# Fitting a nanobody to an NYN domain-containing protein

A tryptophan, with its broad indole ring, stands out on a helix of the target, an NYN domain-containing protein from Candidatus Saccharibacteria. All structures and binding outcomes here are computed, not measured.

Target: MNLREAKTYIYIDVSNIRHACLWSCGFVLDFIKLYNYLKEKYPNVQEIRYYEGISSSDSKKMEHFRFLSEKVGYKICSLSRKSYIEPPKYEKYRCANCGSLNNIKVLSKNVKLKSNIDVYLTSDLLECVARSKDPINIIILSCDGDYAEAIKATLRLSPDSCVTVLATPVTEINNCLSVRLKQLSRELDRSNYKLSNINNIRDYVAQSFEGGKNKLKK

Starting nanobody: QVQLQESGGGLVQAGGSLRLSCAASGIDISDAHLAWYRQTPGKQRERIAIIQKNGIAIYVDSVKGRFTISRDDAKNTMYLQMNSLIPEDTAVYYCNLLYISEYEELAFWGRGTQVTVSS

Folding the sequences together gives this model.
Amino acid sequence: MNLREAKTYIYIDVSNIRHACLWSCGFVLDFIKLYNYLKEKYPNVQEIRYYEGISSSDSKKMEHFRFLSEKVGYKICSLSRKSYIEPPKYEKYRCANCGSLNNIKVLSKNVKLKSNIDVYLTSDLLECVARSKDPINIIILSCDGDYAEAIKATLRLSPDSCVTVLATPVTEINNCLSVRLKQLSRELDRSNYKLSNINNIRDYVAQSFEGGKNKLKK
Amino acid sequence: QVQLQESGGGLVQAGGSLRLSCAASGIDISDAHLAWYRQTPGKQRERIAIIQKNGIAIYVDSVKGRFTISRDDAKNTMYLQMNSLIPEDTAVYYCNLLYISEYEELAFWGRGTQVTVSS
Repeated sequence: MNLREAKTYIYIDVSNIRHACLWSCGFVLDFIKLYNYLKEKYPNVQEIRYYEGISSSDSKKMEHFRFLSEKVGYKICSLSRKSYIEPPKYEKYRCANCGSLNNIKVLSKNVKLKSNIDVYLTSDLLECVARSKDPINIIILSCDGDYAEAIKATLRLSPDSCVTVLATPVTEINNCLSVRLKQLSRELDRSNYKLSNINNIRDYVAQSFEGGKNKLKK
Repeated sequence: QVQLQESGGGLVQAGGSLRLSCAASGIDISDAHLAWYRQTPGKQRERIAIIQKNGIAIYVDSVKGRFTISRDDAKNTMYLQMNSLIPEDTAVYYCNLLYISEYEELAFWGRGTQVTVSS
């Protein structure tokens, strides 16, 4: 099958890949440059989906999403972030004097904001695969190993399709790439699964650091 | 602006030592993670050490035990002490400042300093 003419669908786990580029590779991802790179790199791009959670009170982020949709071309896929309090954690220790096993409650005091972006992305991905009659190209930007099962399901539903994960490389310091995504290369045929290194294209997709602060929209 | 300026590079014989400095201006380093990278021609920059804002230092295996990263937040400066140098350490060395919070993600780079280790 010649996938050069196949339709391409691109799914970006924004918070994950943005953090990974910064933490593992030391650069800030520029989503305008990224859009242009992806449109030029891959054939027959149908849509580029931008998955990021948002607080309903964040009017600046809402305006930025509108810009990304209307002026750049992303399909914005957002969920409201929800607050929760982390449950208490318990750890066991053995008393050095008497040998008895005891529990120590390790408390979390932080309120966490969370959204289920990975579930949303995965649902959209599998719906796209199920509706497609012909093999397709799928590009996922994330280091998160939770997508490994979705990738396998995609290829069971569409055996001639190709899934490319564009992620940061394995690093000795501050590695973000899940071992599960790397292990898929052993489990899947190279014609159907590719793990690509986003650091290789940093010169095309990174924000400039000249002239002071990088400008992040948050 | 924010500027990072490396110094202390140069030519050294194998087995020798160098101390690199990275002076920051326009930003307070006390809340930042600080890293050293190096690059040889035709290859990607590689992070070789990071010192986190909490003071924890992490190294790649190829420099562990020979290189020491440190920070002096009062002088707004990071250092890399490089001992037992070998020709494979020859590269341009870059300092990198990472500021990561809920509200901002910032990265800054120095211009680099050449280290050349002769046999």

Numbering is sequential along each chain, not by antibody convention. Mutations are always in the nanobody, and each trial modifies the incumbent, the best design so far.

## Trial 1: Asn96Ser + Ser101Tyr

Q: In CDR3, Asn96 grazes target Gly26, while Ser101 has no steady contact. What does changing both do?

A: The pair is predicted to be strongly deleterious. No reliable pose emerges, and the sparse original contacts do not explain why.

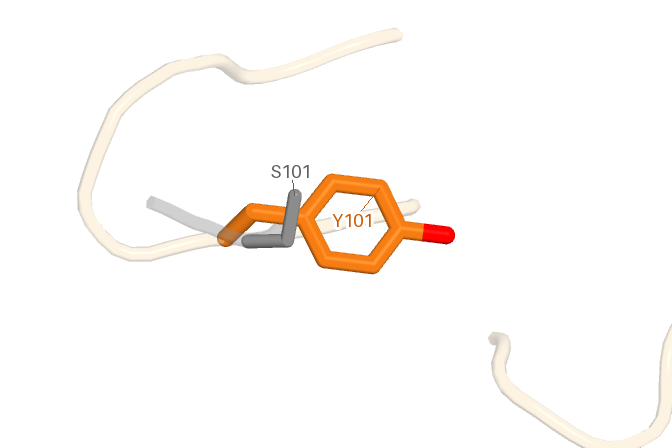
Ser101Tyr overlaid on the earlier pose, with old side chain gray, new orange, and no target residue (blue elsewhere) near enough to draw. Throughout, dashed lines are the polar contacts of just the one model drawn; a bond that most other predictions lack is treated as absent in the text.

## Trial 2: Ile100Val

Q: CDR3's Ile100 rests against target Leu22 and Trp23. How does valine compare?

A: It gives a poorer predicted binder, with an uncertain pose. One carbon shorter, valine probably covers these hydrophobic residues less well.

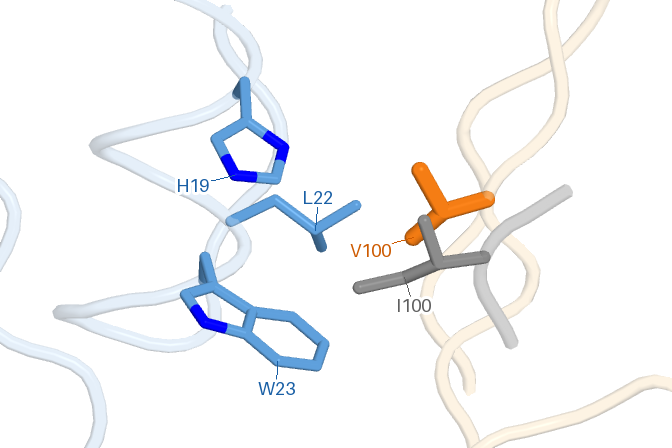
Ile100Val beside target His19, Leu22 and Trp23.

## Trial 3: Ile58Thr + Ile100Met + Leu106Pro + Ala107Leu

Q: Ile58 in CDR2 meets target Ile173, and Ile100 meets Leu22 and Trp23. CDR3's Leu106 and Ala107 skim target residues including Leu22 and Val28. What follows?

A: This is a much poorer predicted binder, lacking a dependable pose. Proline might distort CDR3, but no mutation is isolated.

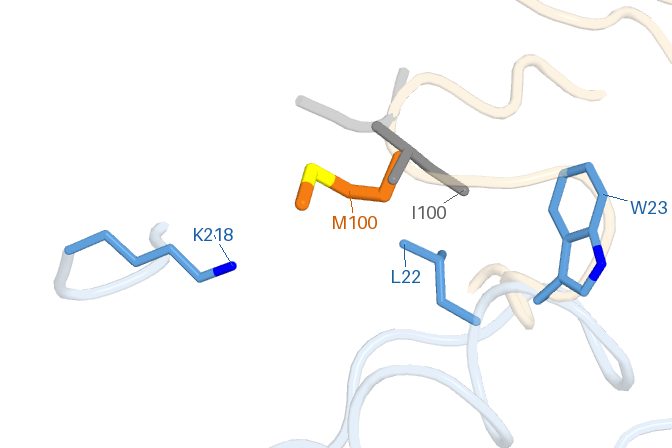
Ile100Met overlaid on the earlier pose, with target Leu22, Trp23 and Lys218.

## Trial 4: Ile100Leu + Ser101Gly + Tyr103Phe + Phe108Met

Q: Within CDR3, Ile100 contacts target Leu22 and Trp23, Ser101 nothing steadily, and Tyr103 and Phe108 only brush the target's tail. How does this set fare?

A: It is predicted to be strongly deleterious, and its placement is unreliable. Glycine may loosen the loop, though any of the four could contribute.

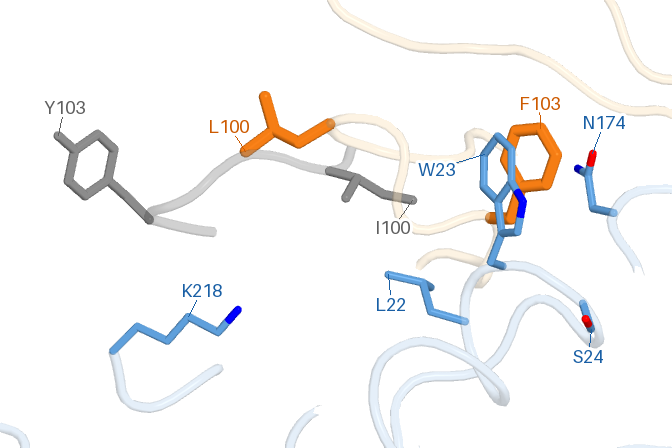
Tyr103Phe and Ile100Leu overlaid on the earlier pose, with target Leu22, Trp23, Ser24, Asn174 and Lys218.

## Trial 5: Ile100Met

Q: What happens when methionine alone replaces Ile100 against target Leu22 and Trp23?

A: The result is a better predicted binder and becomes the incumbent. Met100 keeps both contacts and reaches target His19, while nanobody Phe108 gains target Asn214. A longer, flexible hydrophobic chain apparently suits this helix, so trial 3's loss probably involves the accompanying mutations.

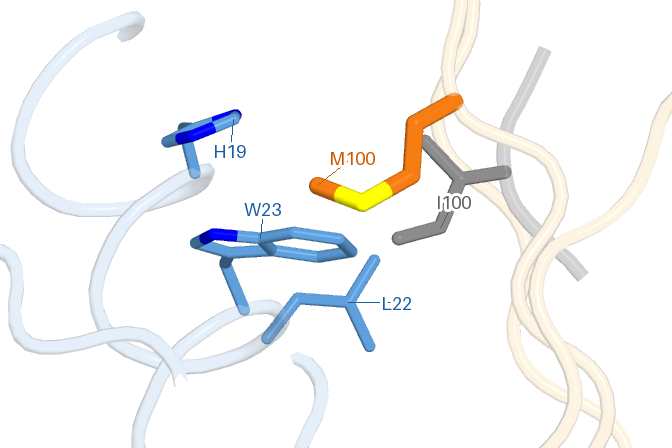
Ile100Met beside target His19, Leu22 and Trp23.

## Trial 6: Ile58Gln

Q: Ile58 lies against target Ile173. What does a polar side chain do here?

A: It is predicted to be neutral, so the incumbent stays. Gln58 still contacts Ile173, presumably through the carbons beneath its amide.

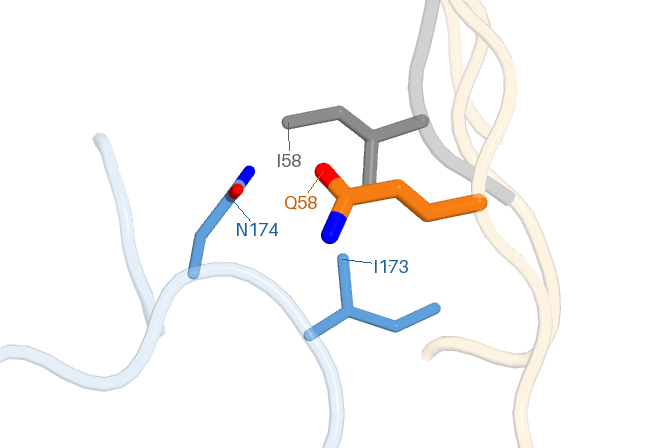
Ile58Gln beside target Ile173 and Asn174.

## Trial 7: Ile50Tyr

Q: CDR2's Ile50 touches target Trp23 and Ile173. What does an aromatic ring change?

A: The variant is a much poorer predicted binder. Tyr50 keeps both contacts and adds target Asn174, but nanobody His33 loses Trp23 and Phe108 loses Asn214. The ring may crowd its neighbours out of place.

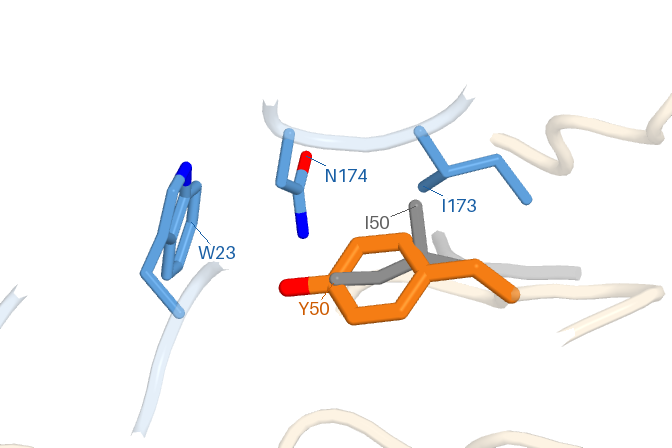
Ile50Tyr beside target Trp23, Ile173 and Asn174.

## Trial 8: Leu98Val

Q: Leu98 in CDR3 sits against target Leu22. How does valine fare?

A: The mutation is predicted to be strongly deleterious, leaving no trustworthy pose. Valine is probably too short to fill the space beside Leu22.

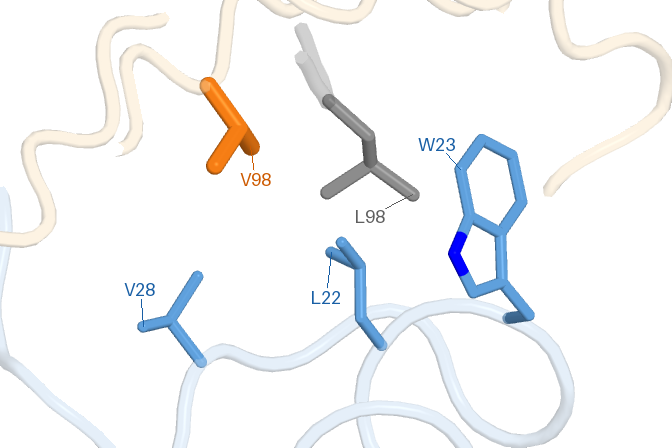
Leu98Val beside target Leu22, Trp23 and Val28.

## Trial 9: Tyr59Phe + Glu105Asp

Q: CDR2's Tyr59 grazes target Ile173. CDR3's Glu105 forms a salt bridge with target Arg18 and touches His19 and Leu22. What do these substitutions do?

A: Together they are predicted to be neutral and are not kept. Phe59 still grazes Ile173, while the shorter Asp105 retains only Leu22, suggesting that the salt bridge is dispensable here.

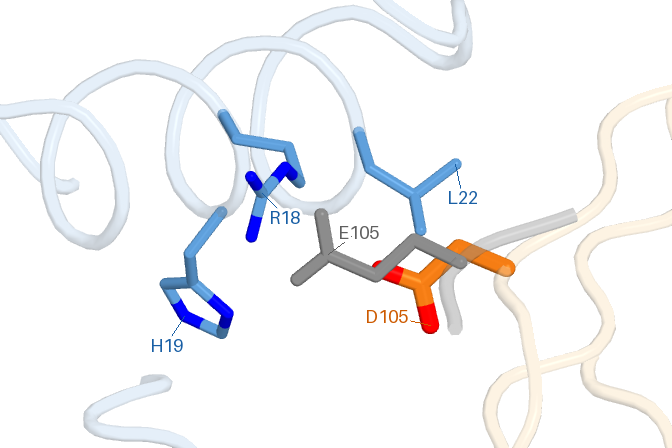
Glu105Asp beside target Arg18, His19 and Leu22.

## Trial 10: Met100Gln + Glu102Asp

Q: Met100 covers target His19, Leu22 and Trp23, while CDR3's Glu102 skims target Arg81, Val111 and Leu113. What is the effect?

A: A much poorer predicted binder results, with no dependable pose. A polar amide on the hydrophobic patch is a plausible cause, though Asp102 may contribute.

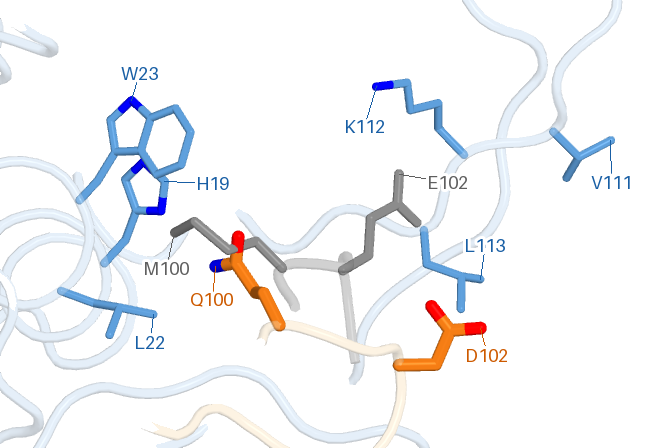
Met100Gln and Glu102Asp with target His19, Leu22, Trp23, Val111, Lys112 and Leu113.

## Trial 11: Ile58Leu + Tyr59Asn + Glu105Ala + Phe108Leu

Q: Ile58 and, faintly, Tyr59 touch target Ile173. Glu105 pairs with target Arg18, and Phe108 meets Asn214. How does replacing all four fare?

A: The combination is predicted to be strongly deleterious. The pose shifts, bringing Leu58 to target Tyr93 and Asn59 to Ala96. Ala105 loses the salt bridge and Leu108 has no steady contact, so a weakened CDR3 grip may be responsible.

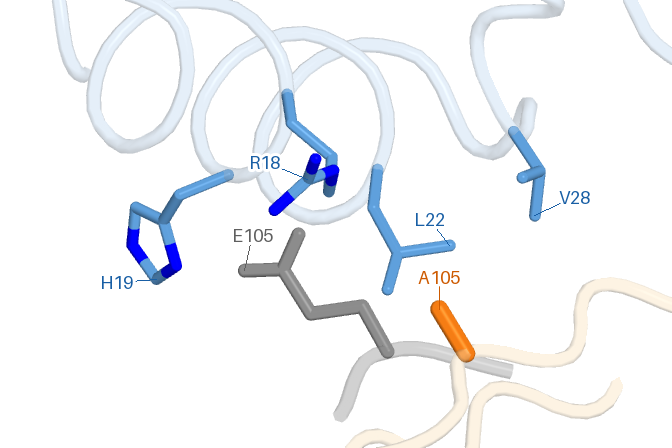
Glu105Ala beside target Arg18, His19, Leu22 and Val28.

## Trial 12: Glu102Leu

Q: Glu102 only brushes target Arg81, Val111 and Leu113. What does a hydrophobic replacement do?

A: It is predicted to be neutral and is not carried forward. Leu102 finds no steady partner, suggesting a peripheral position. Elsewhere, nanobody Arg47 and Asn96 gain hydrogen bonds, but Ile50 loses target Ile173 and Arg45 nears the like-charged target Arg202.

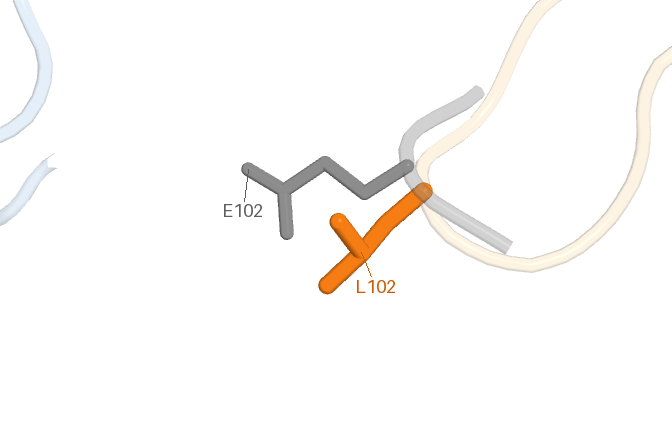
Glu102Leu, with the old binder overlaid on the new pose and no target residue near enough to draw.

## Trial 13: Asp31Tyr + Gln52Glu + Ile58Gln + Leu98Ile

Q: CDR1's Asp31 has no steady contact, and CDR2's Gln52 grazes target Trp23 and Asn174. Ile58 meets target Ile173, and Leu98 meets Leu22. What follows?

A: This is a better predicted binder, and all four mutations enter the incumbent. In a shifted pose, Gln58 adds a hydrogen bond to target Asn174, and framework Gln44 one to target Asn200. Ile98 keeps Leu22, Glu52 grazes Trp23, and Tyr31 has no steady partner. The hydrogen bonds may help, but Ile58Gln alone was neutral, so credit stays with the set.

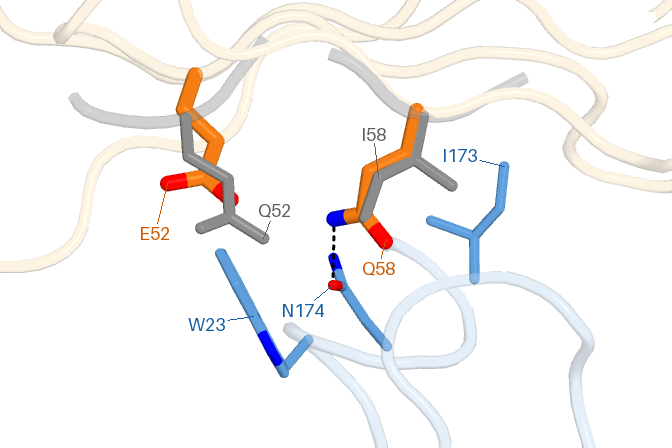
Ile58Gln and Gln52Glu with target Trp23, Ile173 and Asn174.

## Trial 14: Ala32Phe + Ala57Ile

Q: Neither Ala32 in CDR1 nor Ala57 in CDR2 steadily touches the target. What does enlarging them do?

A: The pair is predicted to be beneficial and joins the incumbent. As the pose shifts, Phe32 and Tyr31 meet Leu216 in the target's tail. Nanobody Asp28 bonds backbone to backbone with Leu216 and touches Lys218, while Met100 loses target His19. Ile57 makes no steady contact, so aromatic packing around Leu216 is the likelier explanation, though untested alone.

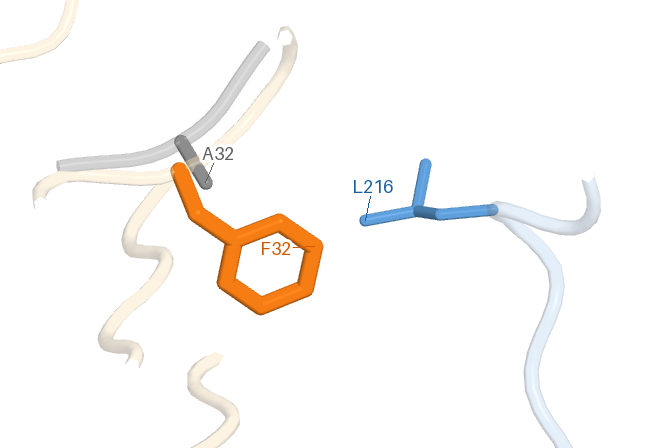
Ala32Phe beside target Leu216.

## Trial 15: Gly26Asp + Phe32Tyr + Gln58Met + Tyr99Val

Q: The nanobody's Gly26, in CDR1, grazes target Lys217. Phe32 and CDR3's Tyr99 contact target Leu216, while Gln58 touches Ile173 and bonds to Asn174. How does this set compare?

A: It yields a much poorer predicted binder without a reliable pose. Methionine cannot replace the amide's hydrogen bond, and the packing around Leu216 may suffer, but these causes cannot be separated.

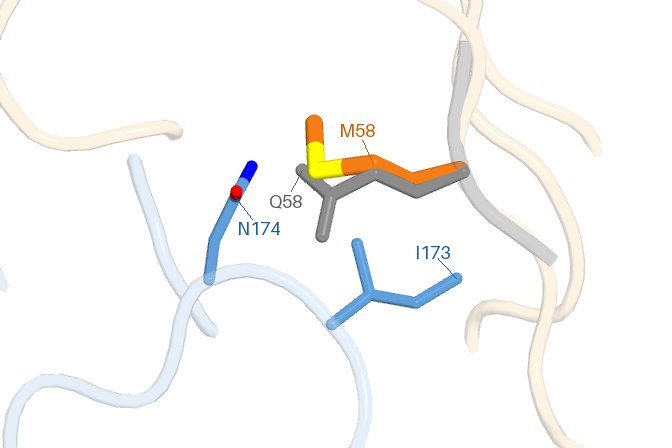
Gln58Met overlaid on the earlier pose, with target Ile173 and Asn174.

## Trial 16: Tyr59Arg + Asn96Gln + Tyr99Asn + Ala107Leu

Q: Tyr59 grazes target Ile173, Asn96 hydrogen-bonds to the backbone of target Gly26, Tyr99 contacts Leu216, and Ala107 skims Leu22 and its neighbours. What happens?

A: These mutations are predicted to be strongly deleterious. The pose moves, and Leu107 gains packing against target Leu22 and Val28. However, Gln96 loses the hydrogen bond, and Asn99, Asp28 and Tyr31 all lose hold of the target's tail, which probably outweighs the gains.

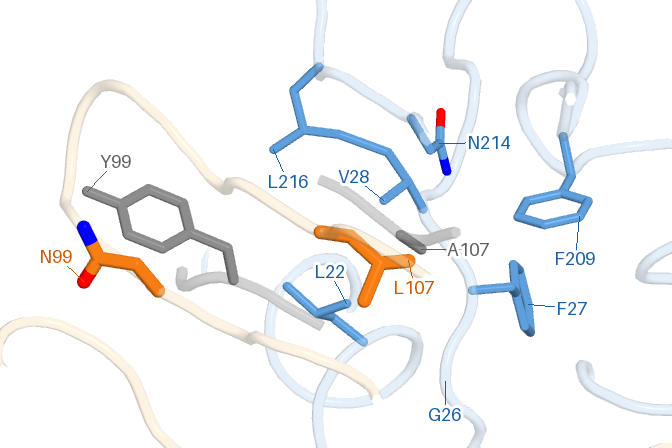
Ala107Leu and Tyr99Asn with target Leu22, Gly26, Phe27, Val28, Phe209, Asn214 and Leu216.

## Trial 17: His33Met

Q: CDR1's His33 lies against target Trp23. How does methionine compare?

A: It makes a poorer predicted binder. Met33 still touches Trp23 and Met100 regains target His19, but nanobody Glu52, Asn76 and Leu106 lose target Trp23, Lys218 and Phe209, respectively. Histidine's flat ring may seat the indole better.

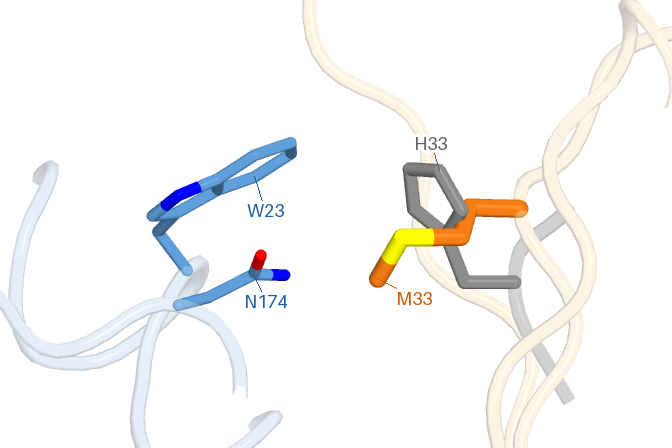
His33Met beside target Trp23 and Asn174.

## What this target wants

The best design, from trial 14, carries Asp31Tyr + Ala32Phe + Gln52Glu + Ala57Ile + Ile58Gln + Leu98Ile + Ile100Met. It is a much better predicted binder than the start, with a confidently modelled interface.

Final nanobody: QVQLQESGGGLVQAGGSLRLSCAASGIDISYFHLAWYRQTPGKQRERIAIIEKNGIIQYVDSVKGRFTISRDDAKNTMYLQMNSLIPEDTAVYYCNLIYMSEYEELAFWGRGTQVTVSS

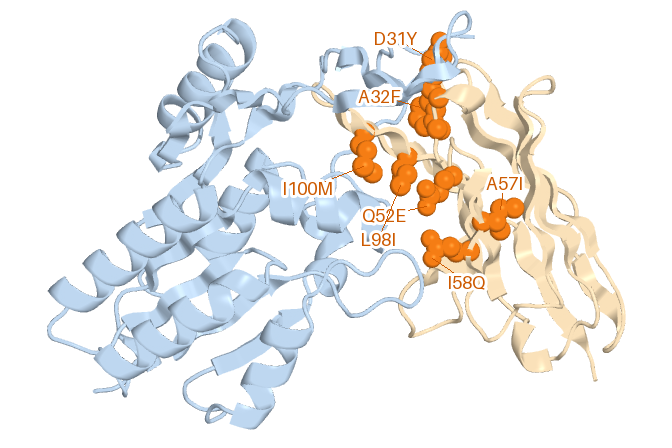
The final complex, with target pale blue, nanobody pale orange, and side chains that differ from the start as orange spheres.

Around target Leu22 and Trp23, the predictions favor methionine at nanobody position 100, leucine or isoleucine at 98, and histidine over methionine at 33. Beside target Ile173, they favor isoleucine over tyrosine at 50 and accept glutamine at 58, which can also bond to Asn174.

For target Leu216, they favor aromatic residues at 31, 32 and 99, although this evidence comes from combined mutations. Nanobody Tyr37, Arg47, Asn96 and Trp109 supply hydrogen bonds to the target backbone at Trp23, Cys25 and Gly26. Glu105 pairs with target Arg18, though aspartate appears tolerable there.

The predictions argue against valine at 98 or 100 and a bulky ring at 50. More tentatively, they discourage a polar residue at 100 and small replacements for Tyr99.